# Nanobody variants against a DUF1871 family protein

The target is a DUF1871 family protein from Anaerococcus: MKIDNIIKEWDPYSLFPFAPKDEYNAEINQIKSFIKKEKDIDNLAKYLESIFDVDFIYDENKKNFLEIAKELV

The starting nanobody, numbered sequentially rather than by an antibody scheme, is: QLQLVESGGGLVQAGGSLRLSCTASGFYLYMGWFRQGPGKEREFVASILRISGITYYADSVKGRFTISRDNAKNTLYLQMNSLKSEDTAVYYCATKAILPLPGGGTTTEDYWGKGTRVTVSS

All structures and binding effects here are computed, and however plausible they look, none has been measured.

## CDR3 and the flank of CDR2

The first design makes the change T108->H in the binder's CDR3, where the threonine rests against target S14 and Y58. Predicted affinity falls sharply relative to the start, which remains the parent sequence, the best design so far and the basis for the next. The variant has no reliable docking, perhaps because an imidazole ring needs more room than these neighbours leave.

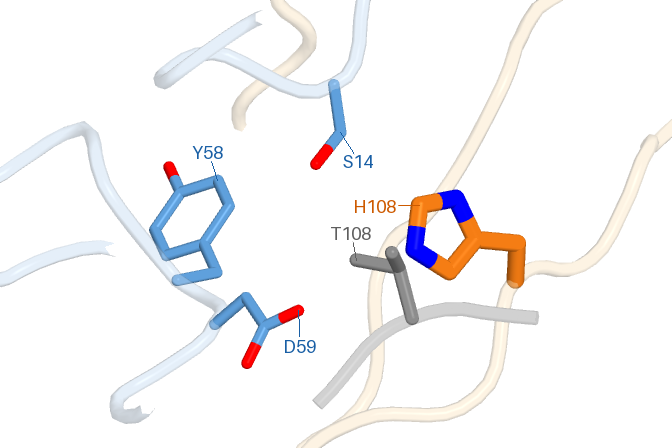
T108->H beside target S14, Y58 and D59, with the old side chain gray, the new one orange and target residues blue. Dashes in these pictures mark polar contacts in a single prediction; only those that persist from model to model count as bonds in the text.

Just past CDR2, Y56->N replaces a tyrosine that lies against target A19, P20 and E23 and hydrogen-bonds to that helical glutamate. The design ranks far worse, and its position on the target is uncertain. Asparagine can donate a hydrogen bond, but is probably too short to reach E23 while covering the alanine and proline.

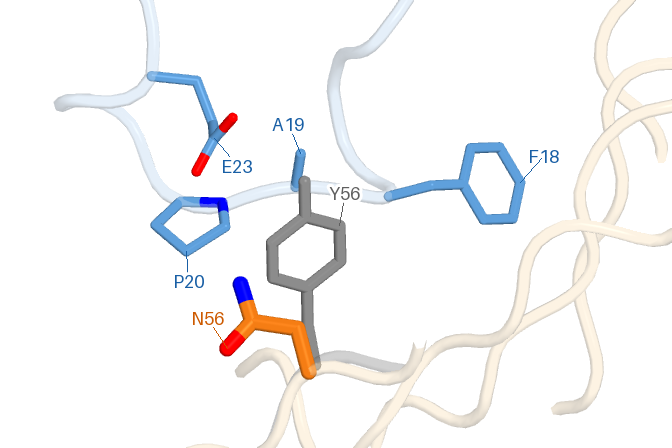
Y56->N laid onto the parent's pose, with target F18, A19, P20 and E23.

Back in CDR3, T106->Y alters a threonine that hydrogen-bonds to the backbone of target Y58 and pairs its own backbone with that of E60. The change is predicted to be harmful. The E60 bond survives, but the Y58 bond goes, and binder T108 loses contact with target S14 and Y58. The short hydroxyl side chain seems to pin this stretch of loop in place.

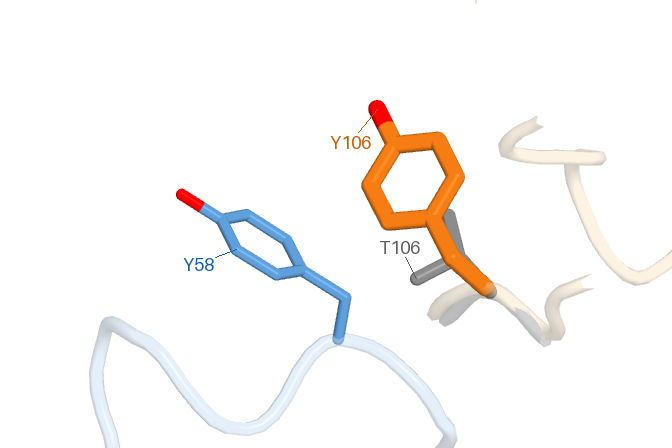
T106->Y next to target Y58.

## CDR1 and CDR3 against the target's loops

L29->R puts arginine in CDR1, in place of a leucine that leans on target Y58. Predicted affinity decreases steeply, and no convincing complex emerges. A compact hydrocarbon probably fits against this tyrosine better than a long, charged side chain that is costly to take out of water.

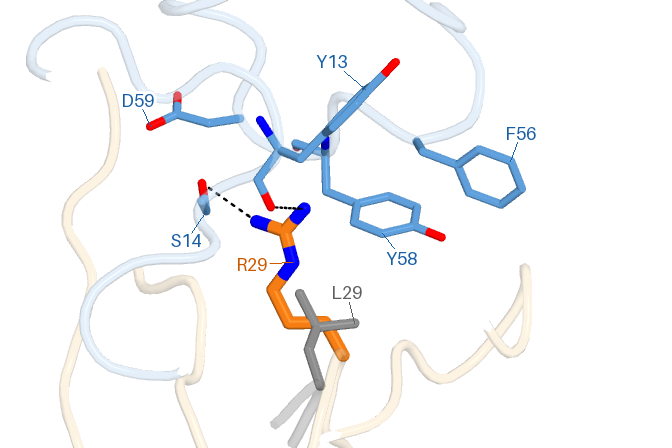
L29->R among target Y13, S14, F56, Y58 and D59.

Two residues along, M31->L exchanges a methionine that only grazes target F18. This is predicted to be harmless, with no clear gain, so the parent sequence keeps methionine. Leucine brushes F18 just as lightly, which suggests that the interface has little reason to prefer either hydrophobic residue.

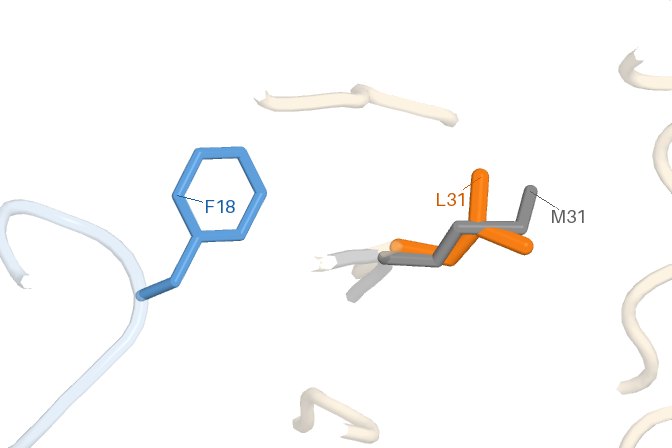
M31->L near target F18.

With T108->N, the CDR3 threonine touching target S14 and Y58 becomes an amide of fairly similar size. The design ranks far worse and cannot be placed with confidence. Bulk alone is therefore an unlikely explanation at this position. Both asparagine and histidine lack threonine's branched arrangement of methyl and hydroxyl, which may set the fit or the loop's shape.

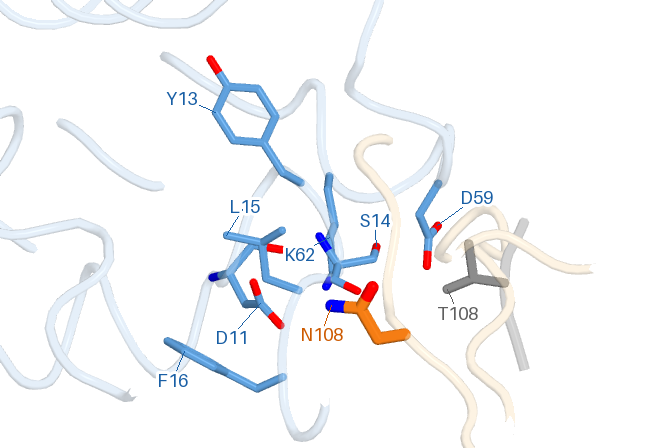
T108->N superimposed on the parent's pose, with target residues including Y13, S14, L15 and D59.

Y30->F removes the hydroxyl from a CDR1 tyrosine that contacts target L15 and F18 and hydrogen-bonds to the backbone of Y13. Predicted affinity rises substantially, and this design becomes the parent sequence. The ring keeps both hydrophobic contacts, while the hydrogen bond disappears. No new contact explains the gain. Possibly the bond does not repay the cost of stripping water from the hydroxyl, or holds the ring at an awkward angle.

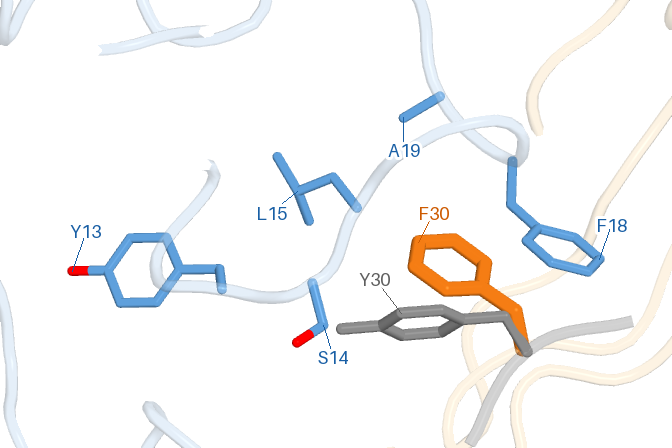
Y30->F with target Y13, S14, L15, F18 and A19.

## Around the target's S14 to P20 loop

In CDR3, K96->N shortens a lysine that lies along target S14 and F18 and donates a hydrogen bond to the backbone of F16. The change is predicted to be very damaging. Asparagine still touches F18, but bonds to the backbone of S14 instead. That bond is apparently a poor substitute for what lysine's long chain and charged tip provide.

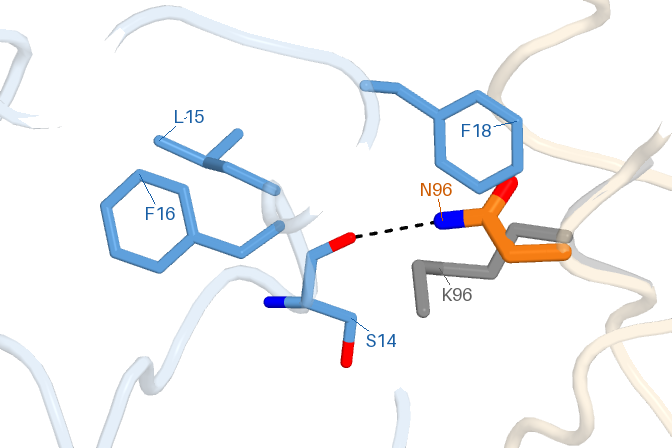
K96->N beside target S14, L15, F16 and F18.

F30->I swaps the binder ring that meets target L15 and F18 for a branched aliphatic group. Predicted affinity holds about level, and F30 stays. Isoleucine keeps F18 and gives up L15, while binder L29 picks up a contact with target S14. These shifts may offset each other, and the position does not appear to require an aromatic ring.

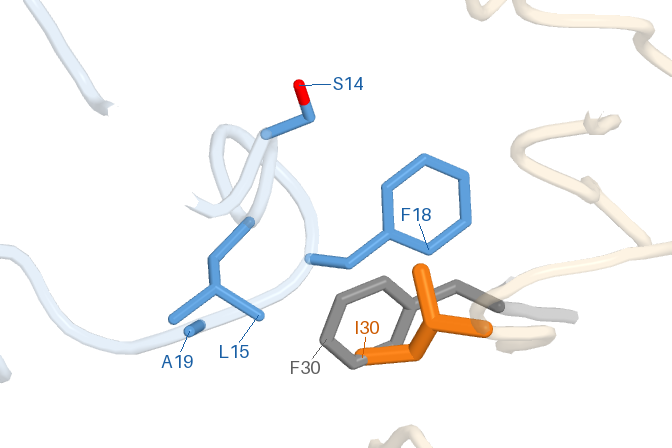
F30->I with target S14, L15, F18 and A19.

Y56->V places a small hydrophobic residue where the binder's tyrosine covers target A19 and P20 and bonds to E23. A large fall in predicted affinity follows, with no dependable bound arrangement. Since neither polar asparagine nor nonpolar valine substitutes, the site probably calls for tyrosine's reach and broad ring, perhaps with its hydroxyl too.

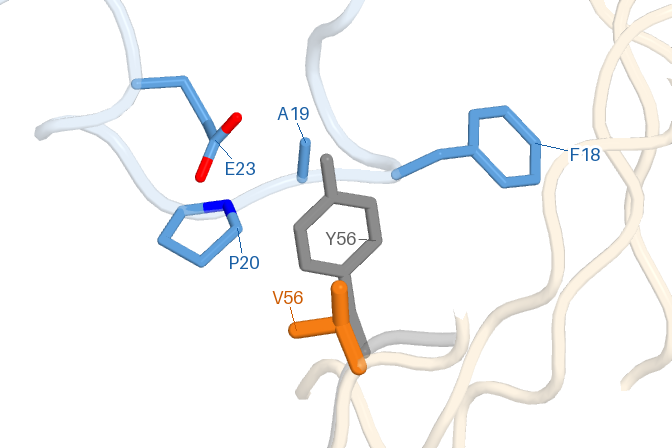
Y56->V overlaid on the parent's pose, near target F18, A19, P20 and E23.

K96->S trims the lysine that spans target S14 and F18 and bonds to the F16 backbone. This design ranks far below the parent sequence. Serine retains only the F18 contact, and its hydroxyl presumably sits too close to the binder's main chain to reach the carbonyl of F16.

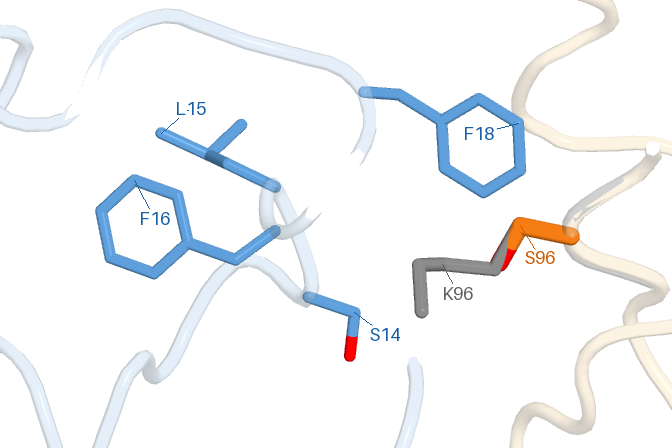
K96->S facing target S14, L15, F16 and F18.

On the strand leading into CDR2, S47->K replaces a serine that touches target F18 and hydrogen-bonds to its backbone. Predicted affinity decreases greatly. The complex is too uncertain to show lysine's contacts, but a site where serine already reaches the target's main chain probably has little room for anything so long.

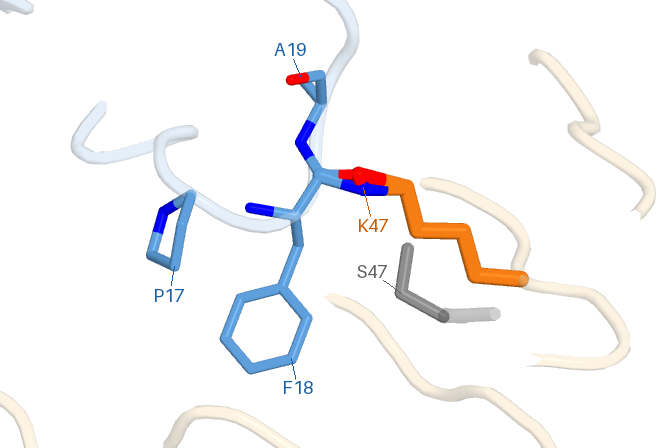
S47->K by target P17, F18 and A19.

K96->L offers pure hydrocarbon in place of the lysine that contacts target S14, F18 and the F16 backbone. It is predicted to be strongly harmful, leaving no well-defined binding mode. Taken with asparagine and serine, leucine suggests that neither polarity nor greasy surface is enough, and that the position needs a long side chain ending in a hydrogen-bond donor, possibly a charged one.

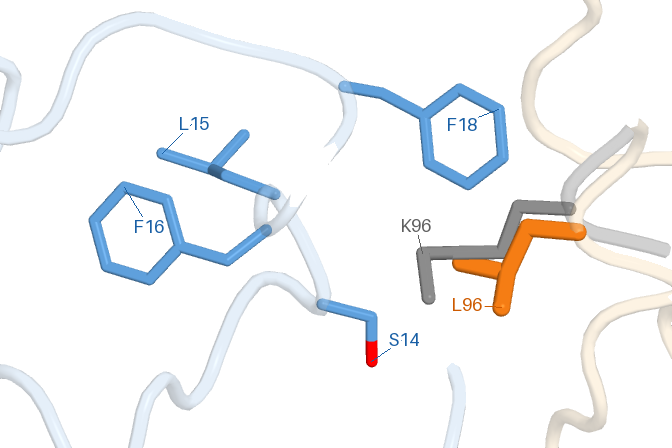
K96->L alongside target S14, L15, F16 and F18.

S47->V keeps the binder residue beside target F18 fairly small, but removes the hydroxyl available to bond with its backbone. The design ranks much worse, and its docking is unresolved. Valine's side chain cannot form a hydrogen bond, and its branch may crowd the target loop as well.

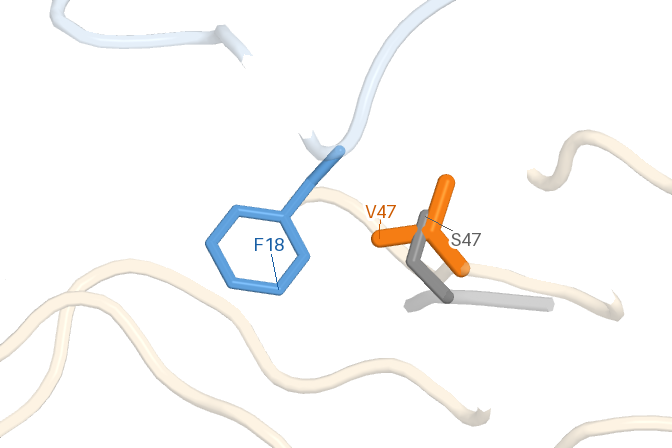
S47->V next to target F18.

## The CDR1 and CDR2 loops

L29->W brings a large aromatic ring to the CDR1 position where leucine meets target Y58. Predicted affinity falls a long way. One could imagine tryptophan stacking on the tyrosine, but no trustworthy complex supports that picture. Tryptophan and arginine differ chemically yet are both larger than leucine, so limited space is a reasonable explanation for both.

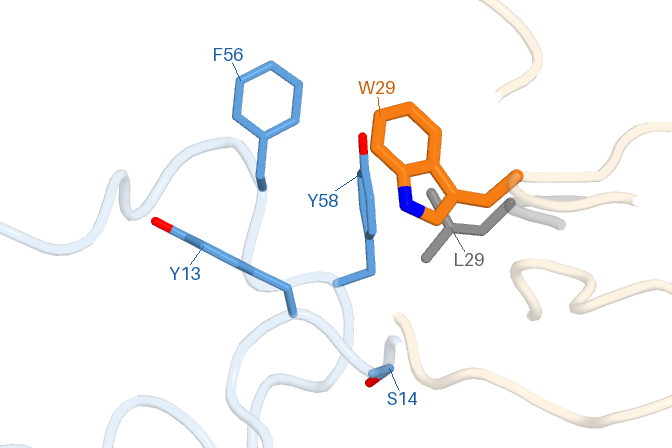
L29->W among target Y13, S14, F56 and Y58.

In CDR2, R50->V replaces an arginine that has no persistent contact with the target. The change is predicted to be advantageous, and V50 joins F30 in the parent sequence. Valine has no lasting contact either, so direct interactions do not explain the result. An effect on the loop's conformation or the binder's charge is possible.

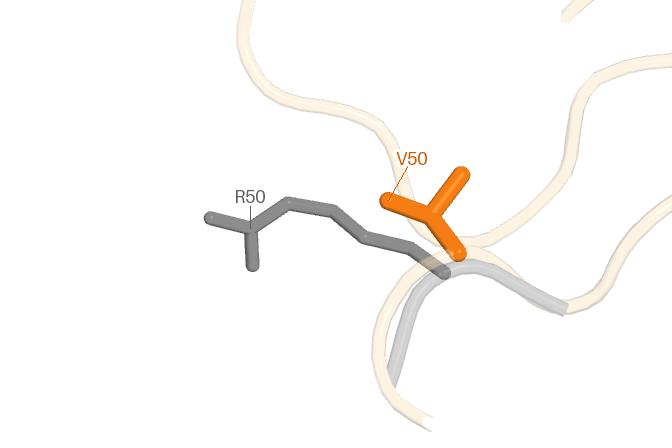
R50->V, with no target residue near enough to be drawn.

## The surfaces facing target F18 and Y58

At the base of CDR3, A94->W enlarges an alanine whose methyl group touches target F18. The design ranks far worse and finds no credible placement. Alanine probably leaves a hollow for the target's phenyl ring, and tryptophan would fill that space itself.

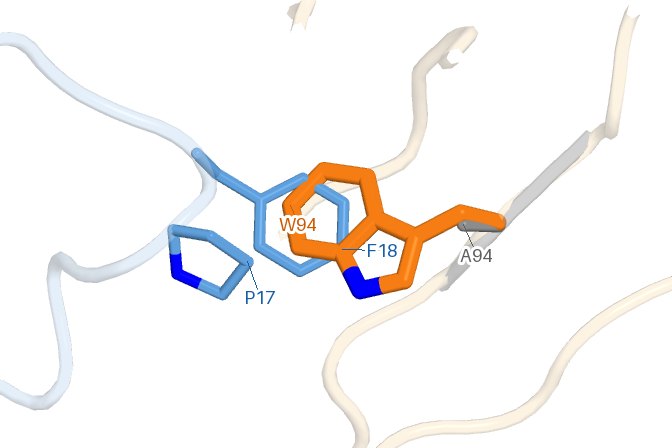
A94->W laid onto the parent's pose, beside target P17 and F18.

S47->R introduces a long hydrogen-bond donor where the binder's serine sits against target F18 and bonds to its backbone. Predicted affinity decreases sharply. Arginine preserves both interactions, but binder Y56 no longer lies snugly against target A19 and E23. The extra bulk seems to disturb the neighbouring patch, consistent with lysine and valine also being larger than serine.

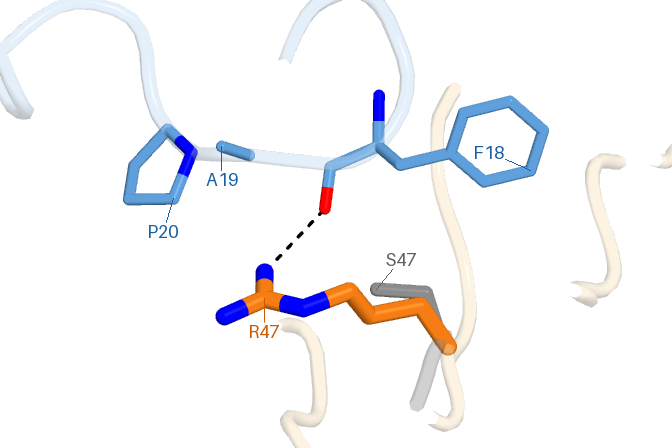
S47->R with target F18, A19 and P20.

I98->Y changes a CDR3 isoleucine that rests on target Y58. The design ranks worse, so isoleucine is retained. The new tyrosine still meets Y58, and binder F44 gains contacts with target A19 and P20. However, binder T107 loses the backbone-to-backbone hydrogen bond it makes with Y58 in the parent sequence, and T108 also loses touch with that residue. The larger ring probably shifts Y58 relative to CDR3, at a cost the added contacts do not cover.

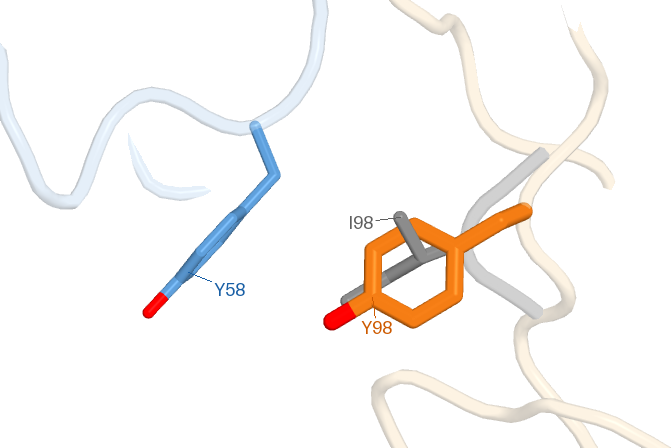
I98->Y against target Y58.

## The whole interface

The best design overall carries Y30->F/R50->V. It ranks far better than the start, and its interface is predicted with confidence.

Its sequence is: QLQLVESGGGLVQAGGSLRLSCTASGFYLFMGWFRQGPGKEREFVASILVISGITYYADSVKGRFTISRDNAKNTLYLQMNSLKSEDTAVYYCATKAILPLPGGGTTTEDYWGKGTRVTVSS

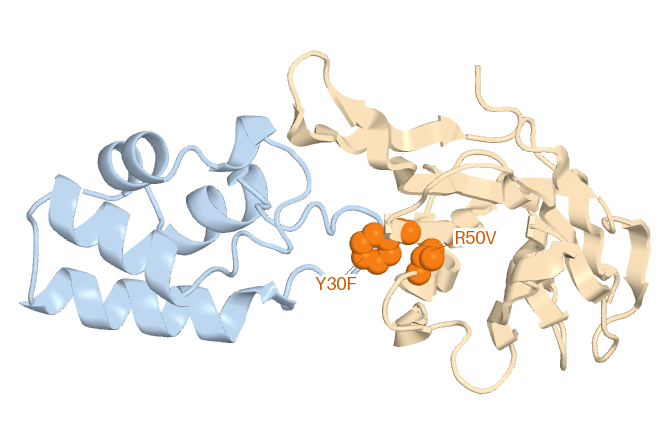
The final complex, with the target pale blue, the binder pale orange and the side chains from Y30->F/R50->V as orange spheres.

The predictions favor a binder that fits closely around two aromatic loop residues of the target, F18 and Y58. Target F18 is surrounded by binder F30, F34, F44, S47, A94 and K96. Position 30 does best with a nonpolar side chain, either phenylalanine or isoleucine, while 47 favors a small hydroxyl and 94 favors alanine over a bulky ring. Lysine at 96 supplies the reach to the target's F16 backbone, and tyrosine at 56 extends the interface across target A19, P20 and E23.

Target Y58 is held by binder L29, I51, I98 and the threonines at 106 to 108. Here the predictions prefer medium-sized aliphatic residues at 29 and 98 and threonine at 106 and 108. Alongside, binder T107 bonds to target D59, and binder L101 and T106 engage target E60. The roles of binder F34, F44, I51, L101 and T107 rest on modelled contacts alone, since none is varied. Away from direct contact, valine is preferred to arginine at 50.

For predicted affinity, the changes to avoid are adding bulk at 29, 47, 94 or 98, shortening Y56 or K96, and replacing T106 or T108. A hydrogen bond is best judged in its surroundings: the modelled interface improves without the one at position 30, and suffers when the one at 47 is kept by a side chain that disturbs its neighbours.